# Fitting an antibody to glutaredoxin, swap by swap

A glutamate on a helix of bacterial glutaredoxin sits at the centre of this target site, ringed by aromatic side chains and arginines from an antibody Fv. All structures and binding outcomes here are computed predictions, not measurements.

Target sequence: MGRDEAIALLKGMKEMYVAKGKKVVQVNLKKDRPGDDELVKLMLGPTGNLRAPTLRKGKTLVVGFNDDLYGEIFG

Starting antibody: VH: EVQLVQSGAEVKKPGESLKISCKGSGYNFNEHIMSWVRQMPGKGLEWMGFINPRFSVINYAPSFQGQVTISADKSISTAYLQWSSLKASDTAMYYCARVRLLQGGFTIDSWGQGTLVTVSS VL: DIQMTQSPSSLSASVGDRVTITCRASQSIGTNLAWYQQKPGKAPKLLIYAASSLQSGVPSRFSGSGSGTDFTLTISSLQPEDFATYYCQQRRRRRRTFGQGTKVEIK

Predicted complex (target, then binder):
């Protein structure tokens, strides 16, 4: 799942959390939205594929796994 | 300016119920996690659990699971901590504390003034 | 669960002294550690987040270091207003665990 598929996942989303190991990045998609190149750089892993897993909750996209982040959003 | 204003001190008897409140202002209440922290007289800080109002997620520390209820009313930007039957051992200061994502980690960055709960026969 | 152990539990120091407080996690927490100051009768206040980042408005005499399991809070030159109890807190594995606290008193 590459660049075009990753950008398509953002359609209708308010925000995105990206898990990078023990750290979490939050991106606002409605206000001061970053450009597509920056978004893709966050969403795709080193192999150029969408970080796994990727989940939705409402209008929030969660890209990659971080146990602390999952606890805050999913329980 | 972020403010967390807690309800006033309470003096209660064992077996009574109690619900204390924490009103957040100066930020979007629904976008931030609220933790509760207990401090027994002369003792350290104990994390009790949190509520994430945005995602309707509530988590408790194991020793507090089933002992208290954490809740929120998003329409009035208020979090609650509730006991159905107080014990003398519940005598403590109770703080609410806002959690924010700072430099990749979830961190308590603001505290309420505390609510002193005294439970005595 | 991850236990946090602070050392020492209390210390006495003079104004101008360099003070070092340590915090040890039972498992690696990366840099997911914060330091809090609590003065008697007051709510805690954030000093350091992400192990070493100074919170806005906190004097530069406070610094934090460490990663993994061993962390240090340093006060380079103790001031009269620094007499307080200091707590570390970790946030990993869906828990927020405080250390037991370190009370700093004037000698």
């Amino acid at each position: 799942m590459g660049r075009d598929e990753a950008i398509a996942l953002l359609k209708g989303m308010k925000e995105m959390y990206v898990a990078k190991g023990k750290k979490v990045v939050q991106v606002n998609l409605k206000k001061d939205r970053p450009g597509d190149d920056e978004l893709v750089k966050l969403m795709l892993g080193p192999t150029g594929n969408l970080r796994a897993p990727t989940l939705r909750k409402g209008k929030t996209l969660v890209v990659g796994f971080n146990d602390d982040l999952y606890g805050e959003i999913f329980g | 300016e972020v403010q967390l204003v807690q309800s006033g001190a309470e003096v209660k008897k064992p077996g009574e119920s109690l619900k204390i409140s924490c009103k957040g202002s100066g930020y979007n209440f629904n976008e931030h996690i609220m933790s509760w922290v207990r401090q027994m007289p002369g003792k350290g800080l104990e994390w009790m659990g949190f509520i994430n109002p945005r995602f309707s997620v509530i988590n408790y520390a194991p020793s507090f699971q089933g002992q208290v209820t954490i809740s929120a009313d998003k329409s009035i930007s208020t979090a609650y901590l509730q006991w159905s039957s107080l014990k003398a051992s519940d005598t403590a200061m109770y703080y609410c504390a806002r959690v924010r994502l700072l430099q990749g980690g979830f961190t308590i960055d603001s505290w309420g003034q505390g609510t002193l709960v005294t439970v005595s026969s | 669960d991850i236990q946090m152990t602070q050392s020492p539990s209390s210390l006495s120091a003079s104004v101008g002294d360099r003070v070092t407080i340590t915090c040890r996690a039972s498992q690696s927490i990366g840099t997911n550690l914060a330091w809090y100051q609590q003065k008697p009768g007051k709510a805690p206040k954030l000093l350091i987040y992400a192990a070493s980042s100074l919170q806005s408005g906190v004097p530069s005499r406070f610094s934090g270091s460490g990663s993994g399991t061993d962390f240090t809070l340093t006060i380079s030159s103790l001031q009269p207003e620094d007499f307080a109890t200091y707590y570390c807190q970790q946030r990993r594995r869906r828990r927020r665990t405080f250390g037991q606290g370190t009370k700093v008193e004037i000698k």

HC and LC mark the antibody's heavy and light chains, each numbered sequentially. Residues without a chain label belong to the target.

The central glutamate, Glu72, rests against HC Ile33, HC Phe50 and HC Phe106 and forms salt bridges with LC Arg91 and LC Arg96. Beside its helix lie strands, where CDR-H2 reaches Glu15, Lys57 and Thr60 and CDR-H3 meets Val24 and Gln26.

## 1. HC Phe55Lys

HC Phe55Lys, in CDR-H2, is predicted to weaken binding greatly. The phenylalanine lies against Lys57, Thr60 and Ile73, and its backbone hydrogen-bonds to Lys57. The mutant cannot be placed reliably on the target, so the cause is an inference: lysine removes a broad nonpolar face and would bring a positive charge near Lys57.

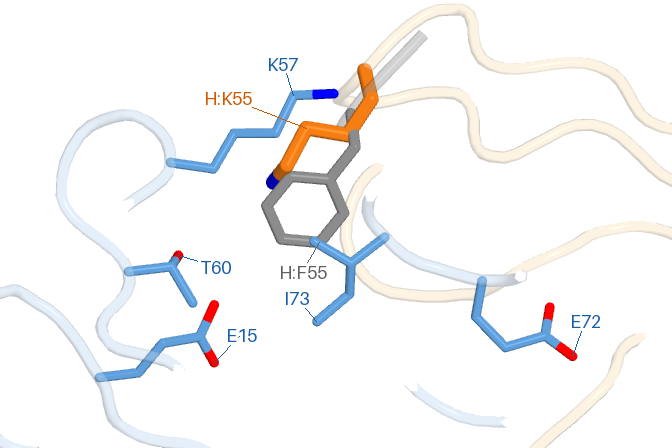
HC Phe55Lys overlaid on the earlier pose near Lys57, Thr60 and Ile73, with the old side chain gray, the new one orange and target residues blue. In every panel, a dashed line is a polar contact in that particular model; the text follows the consensus of the predictions, so the two can differ.

## 2. HC Gly104Ile

The CDR-H3 swap HC Gly104Ile gives a far poorer predicted binder. The glycine forms a backbone-to-backbone hydrogen bond with Val24, which requires the loop to come close to the strand. Isoleucine may obstruct that approach, although no dependable pose emerges to show it.

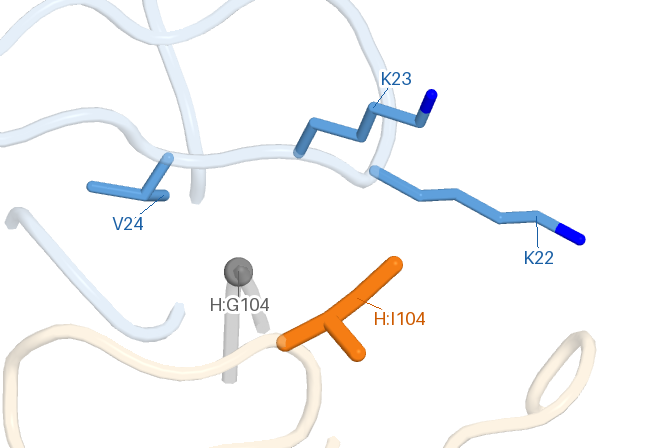
HC Gly104Ile beside Lys22, Lys23 and Val24.

## 3. HC Gly104Val

HC Gly104Val is also predicted to be strongly deleterious. The docking is again uncertain. Valine is smaller than isoleucine but likewise branches next to the backbone, so it may be just as awkward for the loop shape that reaches Val24.

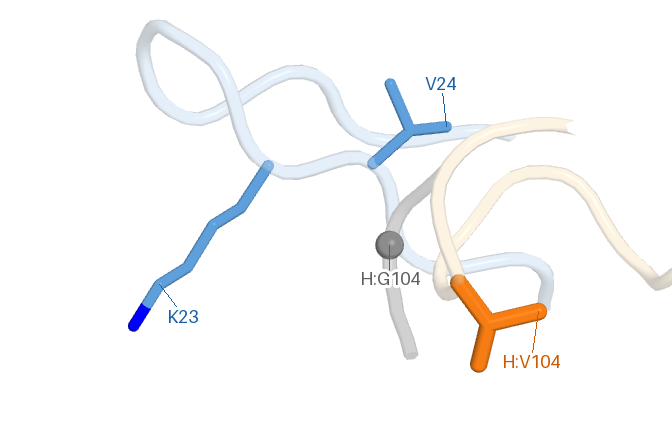
HC Gly104Val with Lys23 and Val24.

## 4. HC Asn52Asp

With HC Asn52Asp in CDR-H2, predicted binding is much weaker. The asparagine hydrogen-bonds to the backbone of Glu72, while the mutant has no trustworthy pose. Aspartate has almost the same shape, but it lacks the amide's hydrogen-bond donor, and its negative charge would probably repel Glu72.

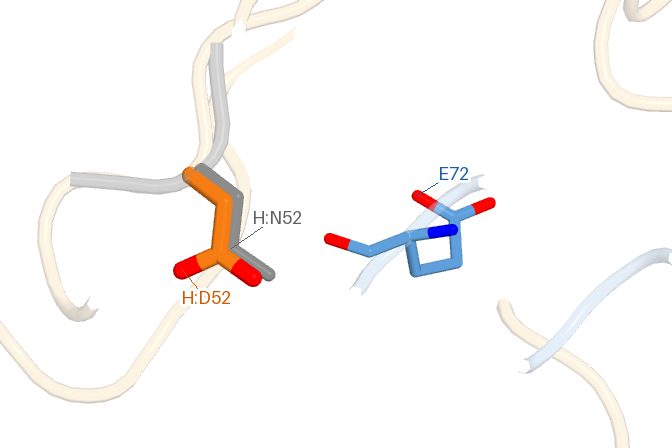
HC Asn52Asp overlaid on the earlier pose, next to Glu72.

## 5. HC Leu101Met + LC Arg94Asp

HC Leu101Met + LC Arg94Asp is expected to hurt binding. The CDR-H3 leucine leans on Val24 and Gln26. The CDR-L3 arginine forms a salt bridge with Asp67, touches Gly71 and makes backbone-mediated hydrogen bonds with Asp68 and Gly75.

Reversing a charge beside these aspartates is a plausible cause of the loss. However, the mutant's placement is unresolved and neither swap is tested alone.

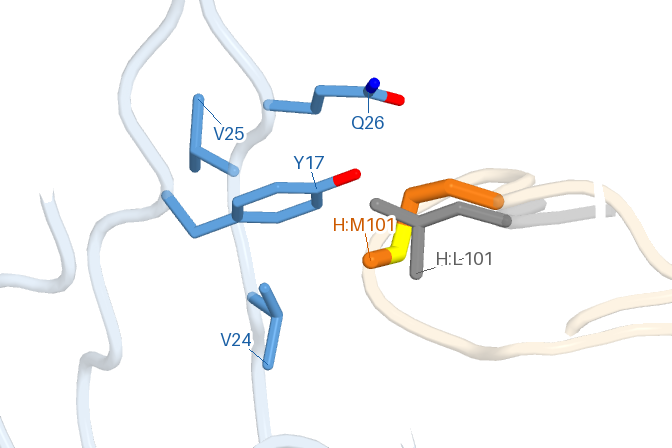
HC Leu101Met among Tyr17, Val24, Val25 and Gln26.

## 6. HC Phe55Tyr

HC Phe55Tyr is predicted to be deleterious. The ring still lies against Lys57 and Ile73, and tyrosine adds a hydrogen bond to Thr60. The backbone bond to Lys57 disappears, though, and HC Arg54 loses both its own bond to Thr60 and its proximity to Lys14. Accommodating the hydroxyl seems to shift the loop, costing more than the new bond returns.

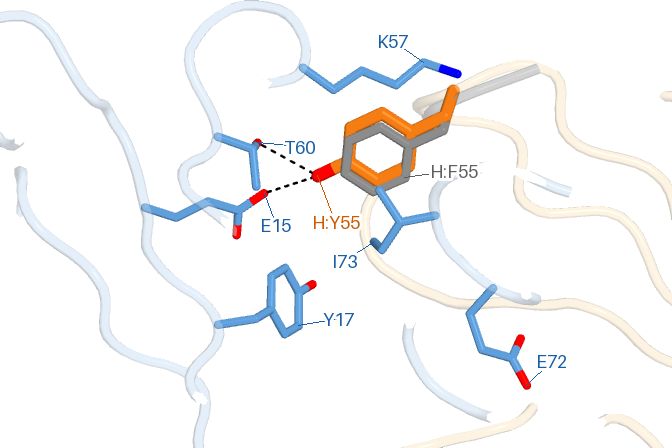
HC Phe55Tyr with nearby Lys57, Thr60 and Ile73.

## 7. HC Arg54Lys

HC Arg54Lys, in CDR-H2, is predicted to strengthen binding. Arginine forms a salt bridge with Glu15 and a hydrogen bond with Thr60, but sits close to the positively charged Lys14. Lysine keeps the salt bridge, hydrogen-bonds to Tyr17 instead and no longer crowds Lys14.

Its more compact charged group probably preserves the attraction while easing the repulsion. This mutant becomes the best design so far.

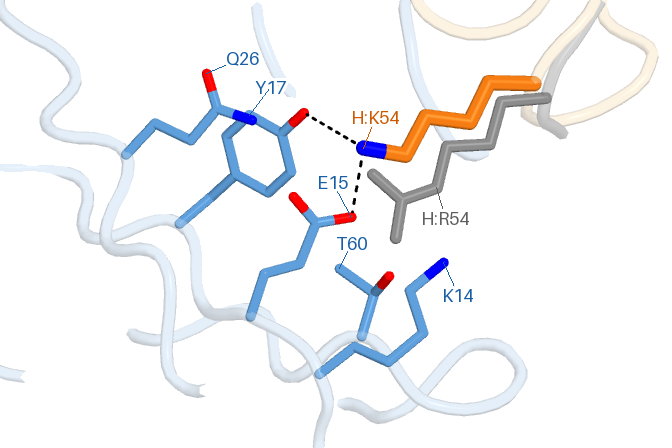
HC Arg54Lys amid Lys14, Glu15, Tyr17 and Thr60.

## 8. HC Asn59Leu + HC Gly104Arg

HC Asn59Leu + HC Gly104Arg is a much poorer predicted binder than the best design so far. In CDR-H2, leucine gives up the asparagine's hydrogen bond to the Gly71 backbone and finds no lasting contact. In CDR-H3, arginine loses the bond to Val24 and only grazes Lys22 and Lys23, both of like charge, while HC Leu101 leaves Gln26. Either swap could contribute.

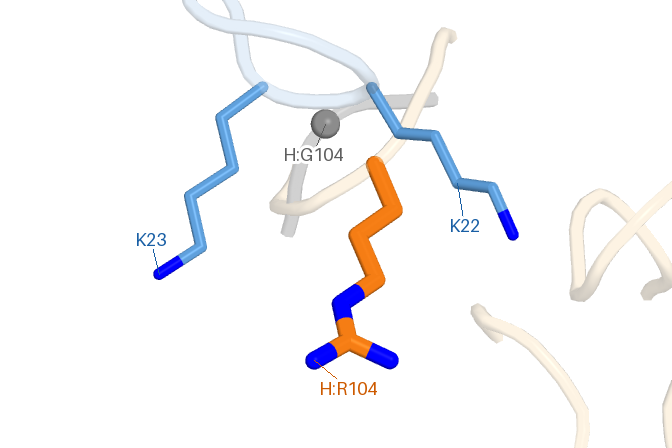
HC Gly104Arg near Lys22 and Lys23, with the earlier antibody overlaid on the new pose.

## 9. HC Val57Ser

Predicted binding is weaker with HC Val57Ser. This CDR-H2 valine covers the end of the helix, from Glu72 through Ile73 and Phe74 to Gly75. Serine replaces that packing with a hydrogen bond to the Glu72 backbone, and HC Phe55 loses its backbone bond to Lys57. A polar contact, which must compete with water, appears to be a poor substitute for nonpolar cover here.

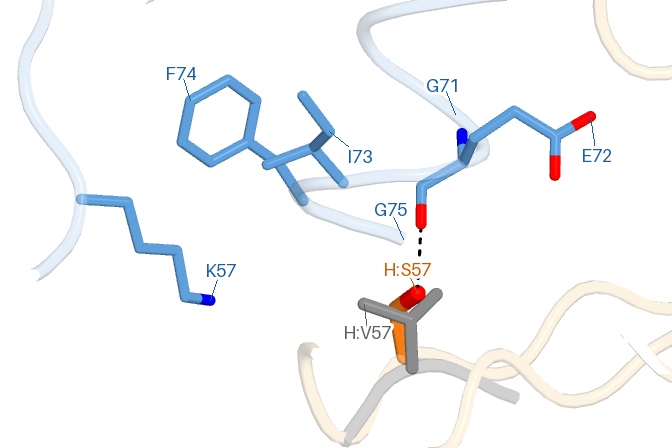
HC Val57Ser with Lys57 and the stretch from Gly71 to Gly75.

## 10. HC Phe55Tyr + LC Arg93Ile

Together, HC Phe55Tyr + LC Arg93Ile are predicted to weaken binding. Tyrosine gains hydrogen bonds to Glu15 and Thr60 but loses the packing against Tyr17 and the backbone bond to Lys57. In CDR-L3, isoleucine merely brushes Asp68, where the arginine's backbone made a hydrogen bond.

The bonds from HC Lys54 to Tyr17 and from HC Asn59 to Gly71 also vanish. This echoes the tyrosine's effect in mutant 6, though the LC swap may share the blame.

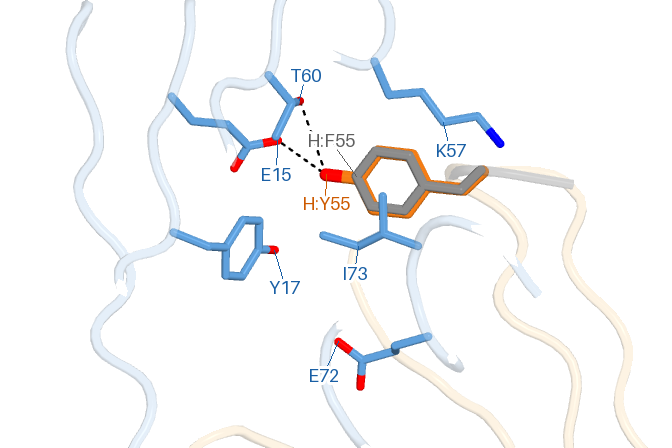
HC Phe55Tyr surrounded by Glu15, Tyr17, Lys57, Thr60 and Ile73.

## 11. HC Ile33Val + LC Ser28Asp

HC Ile33Val + LC Ser28Asp is expected to help binding. In CDR-L1, serine hardly reaches Lys22, whereas aspartate forms a salt bridge with this loop residue. In CDR-H1, the shorter valine eases away from Glu72, and elsewhere HC Phe106 gains contact with Val24.

The new charge pair is the most obvious explanation, but the effects of the swaps cannot be separated. Both join HC Arg54Lys in the best design so far.

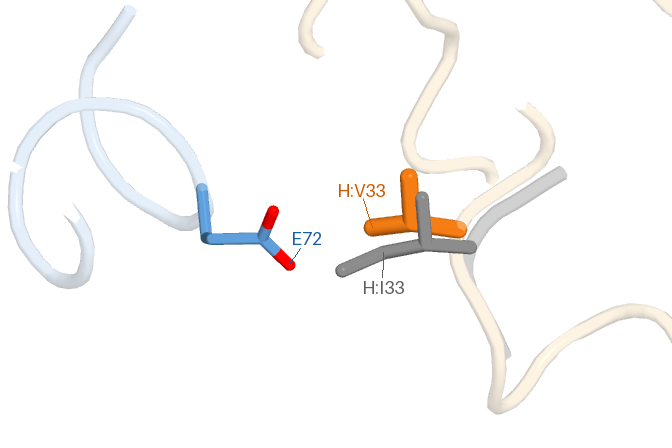
HC Ile33Val next to Glu72.

## 12. HC Gly104Pro

HC Gly104Pro is predicted to be highly deleterious. Proline restricts the backbone and has no amide hydrogen to donate, which may explain why the bond to Val24 gives way to a faint touch on Lys22. HC Leu102 takes over from HC Leu101 on Val24 and Gln26, suggesting that the loop has slipped. LC Asn32 also loses its bond to the Lys22 backbone, and a new backbone bond from LC Arg93 to Asp67 does not compensate.

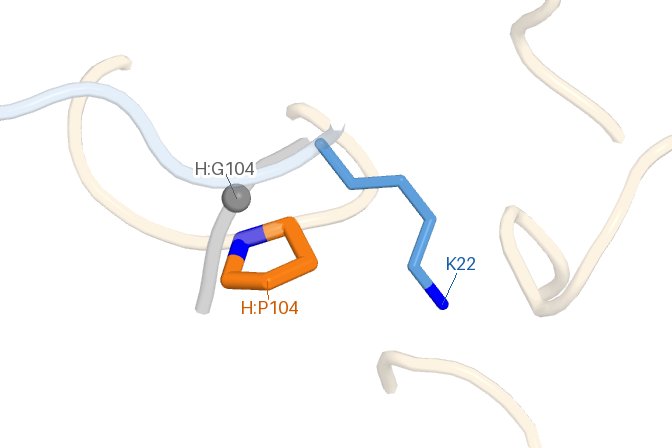
HC Gly104Pro near Lys22, with the earlier antibody overlaid on the new pose.

## 13. HC Pro53Leu

HC Pro53Leu, in CDR-H2, is predicted to be beneficial. Neither residue makes lasting contact with the target, so direct contacts do not explain the gain. The neighbouring HC Asn52 adds a hydrogen bond to Glu72, while HC Phe55 loses its packing against Lys57 and HC Phe106 leaves Val24. Removing proline may let the loop settle more favorably around the glutamate. The swap is carried forward.

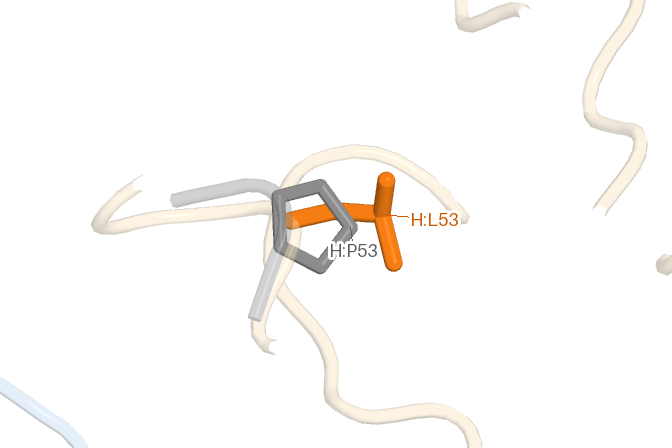
HC Pro53Leu, with no target residue close enough to draw.

## 14. HC Val57Ser

Applied to the updated best design so far, HC Val57Ser again yields a poorer predicted binder. Serine now hydrogen-bonds to the backbones of Gly71 and Glu72, but forfeits the valine's packing against Glu72, Ile73 and Phe74. Even added contact of HC Asn52 with Glu72 and of LC Arg94 with Asp67 falls short. The same outcome in both backgrounds suggests that nonpolar packing matters here.

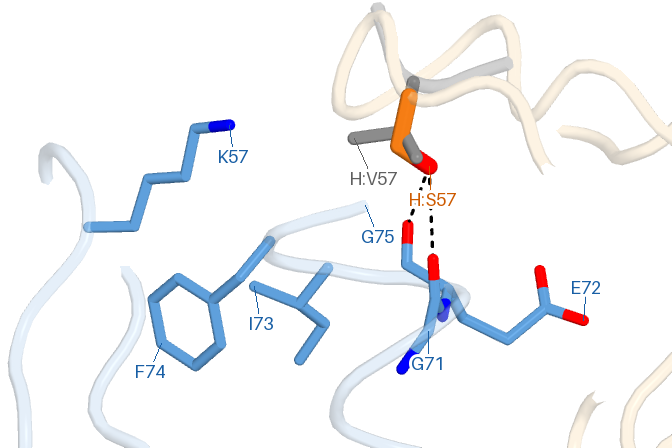
HC Val57Ser alongside Gly71, Glu72, Ile73 and Phe74.

## 15. HC Gly104Phe

HC Gly104Phe makes predicted binding far weaker. The backbone bond to Val24 is lost, and the ring finds no stable partner. HC Val33 and HC Val57 part from Glu72 and HC Asn59 from Gly71, while LC Arg91 and LC Arg93 gain salt bridges with Asp68 and Asp67, respectively. Bulk at this position may tilt the antibody toward its light chain.

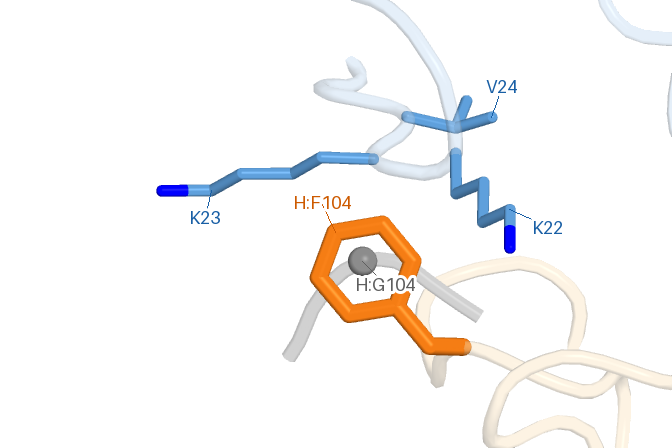
HC Gly104Phe with Lys22, Lys23 and Val24.

## What this target wants from a binder

The best design overall is mutant 13, carrying HC Ile33Val + HC Pro53Leu + HC Arg54Lys + LC Ser28Asp. Its interface is confidently modelled, and its predicted binding is much stronger than that of the starting antibody.

Final antibody: VH: EVQLVQSGAEVKKPGESLKISCKGSGYNFNEHVMSWVRQMPGKGLEWMGFINLKFSVINYAPSFQGQVTISADKSISTAYLQWSSLKASDTAMYYCARVRLLQGGFTIDSWGQGTLVTVSS VL: DIQMTQSPSSLSASVGDRVTITCRASQDIGTNLAWYQQKPGKAPKLLIYAASSLQSGVPSRFSGSGSGTDFTLTISSLQPEDFATYYCQQRRRRRRTFGQGTKVEIK

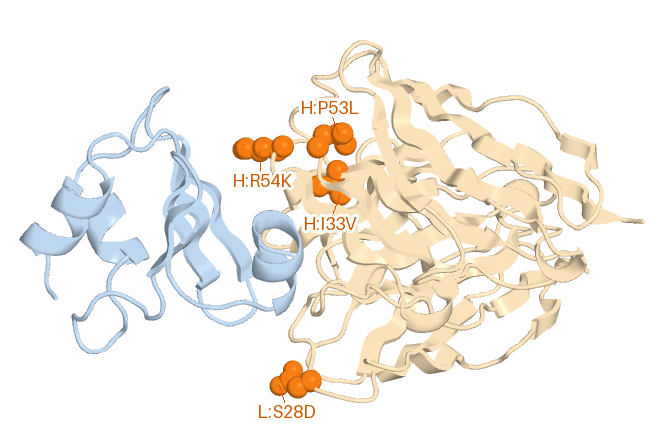
The whole final complex, with the target pale blue, the antibody pale orange and side chains that differ from the start as orange spheres.

Along the helix, the predictions favor enclosing Glu72 with the rings of HC Phe50 and HC Phe106, a neutral amide at HC position 52 and a nonpolar side chain at HC position 57. LC Arg94 and LC Arg96 supply positive charge for the acidic face formed by Asp67, Asp68 and Glu72.

Over the strands, they favor lysine at HC position 54 for Glu15 and Tyr17, phenylalanine at HC position 55, and glycine at HC position 104 for backbone pairing with Val24, with HC Leu101 packed alongside. Leucine is preferred to proline at HC position 53, apparently indirectly. Aspartate at LC position 28, facing Lys22, is favored in combination with HC Val33.

The predictions argue against replacing HC Gly104, placing negative charge against the acidic helix, and trading nonpolar packing in CDR-H2 for charge or extra hydrogen bonds.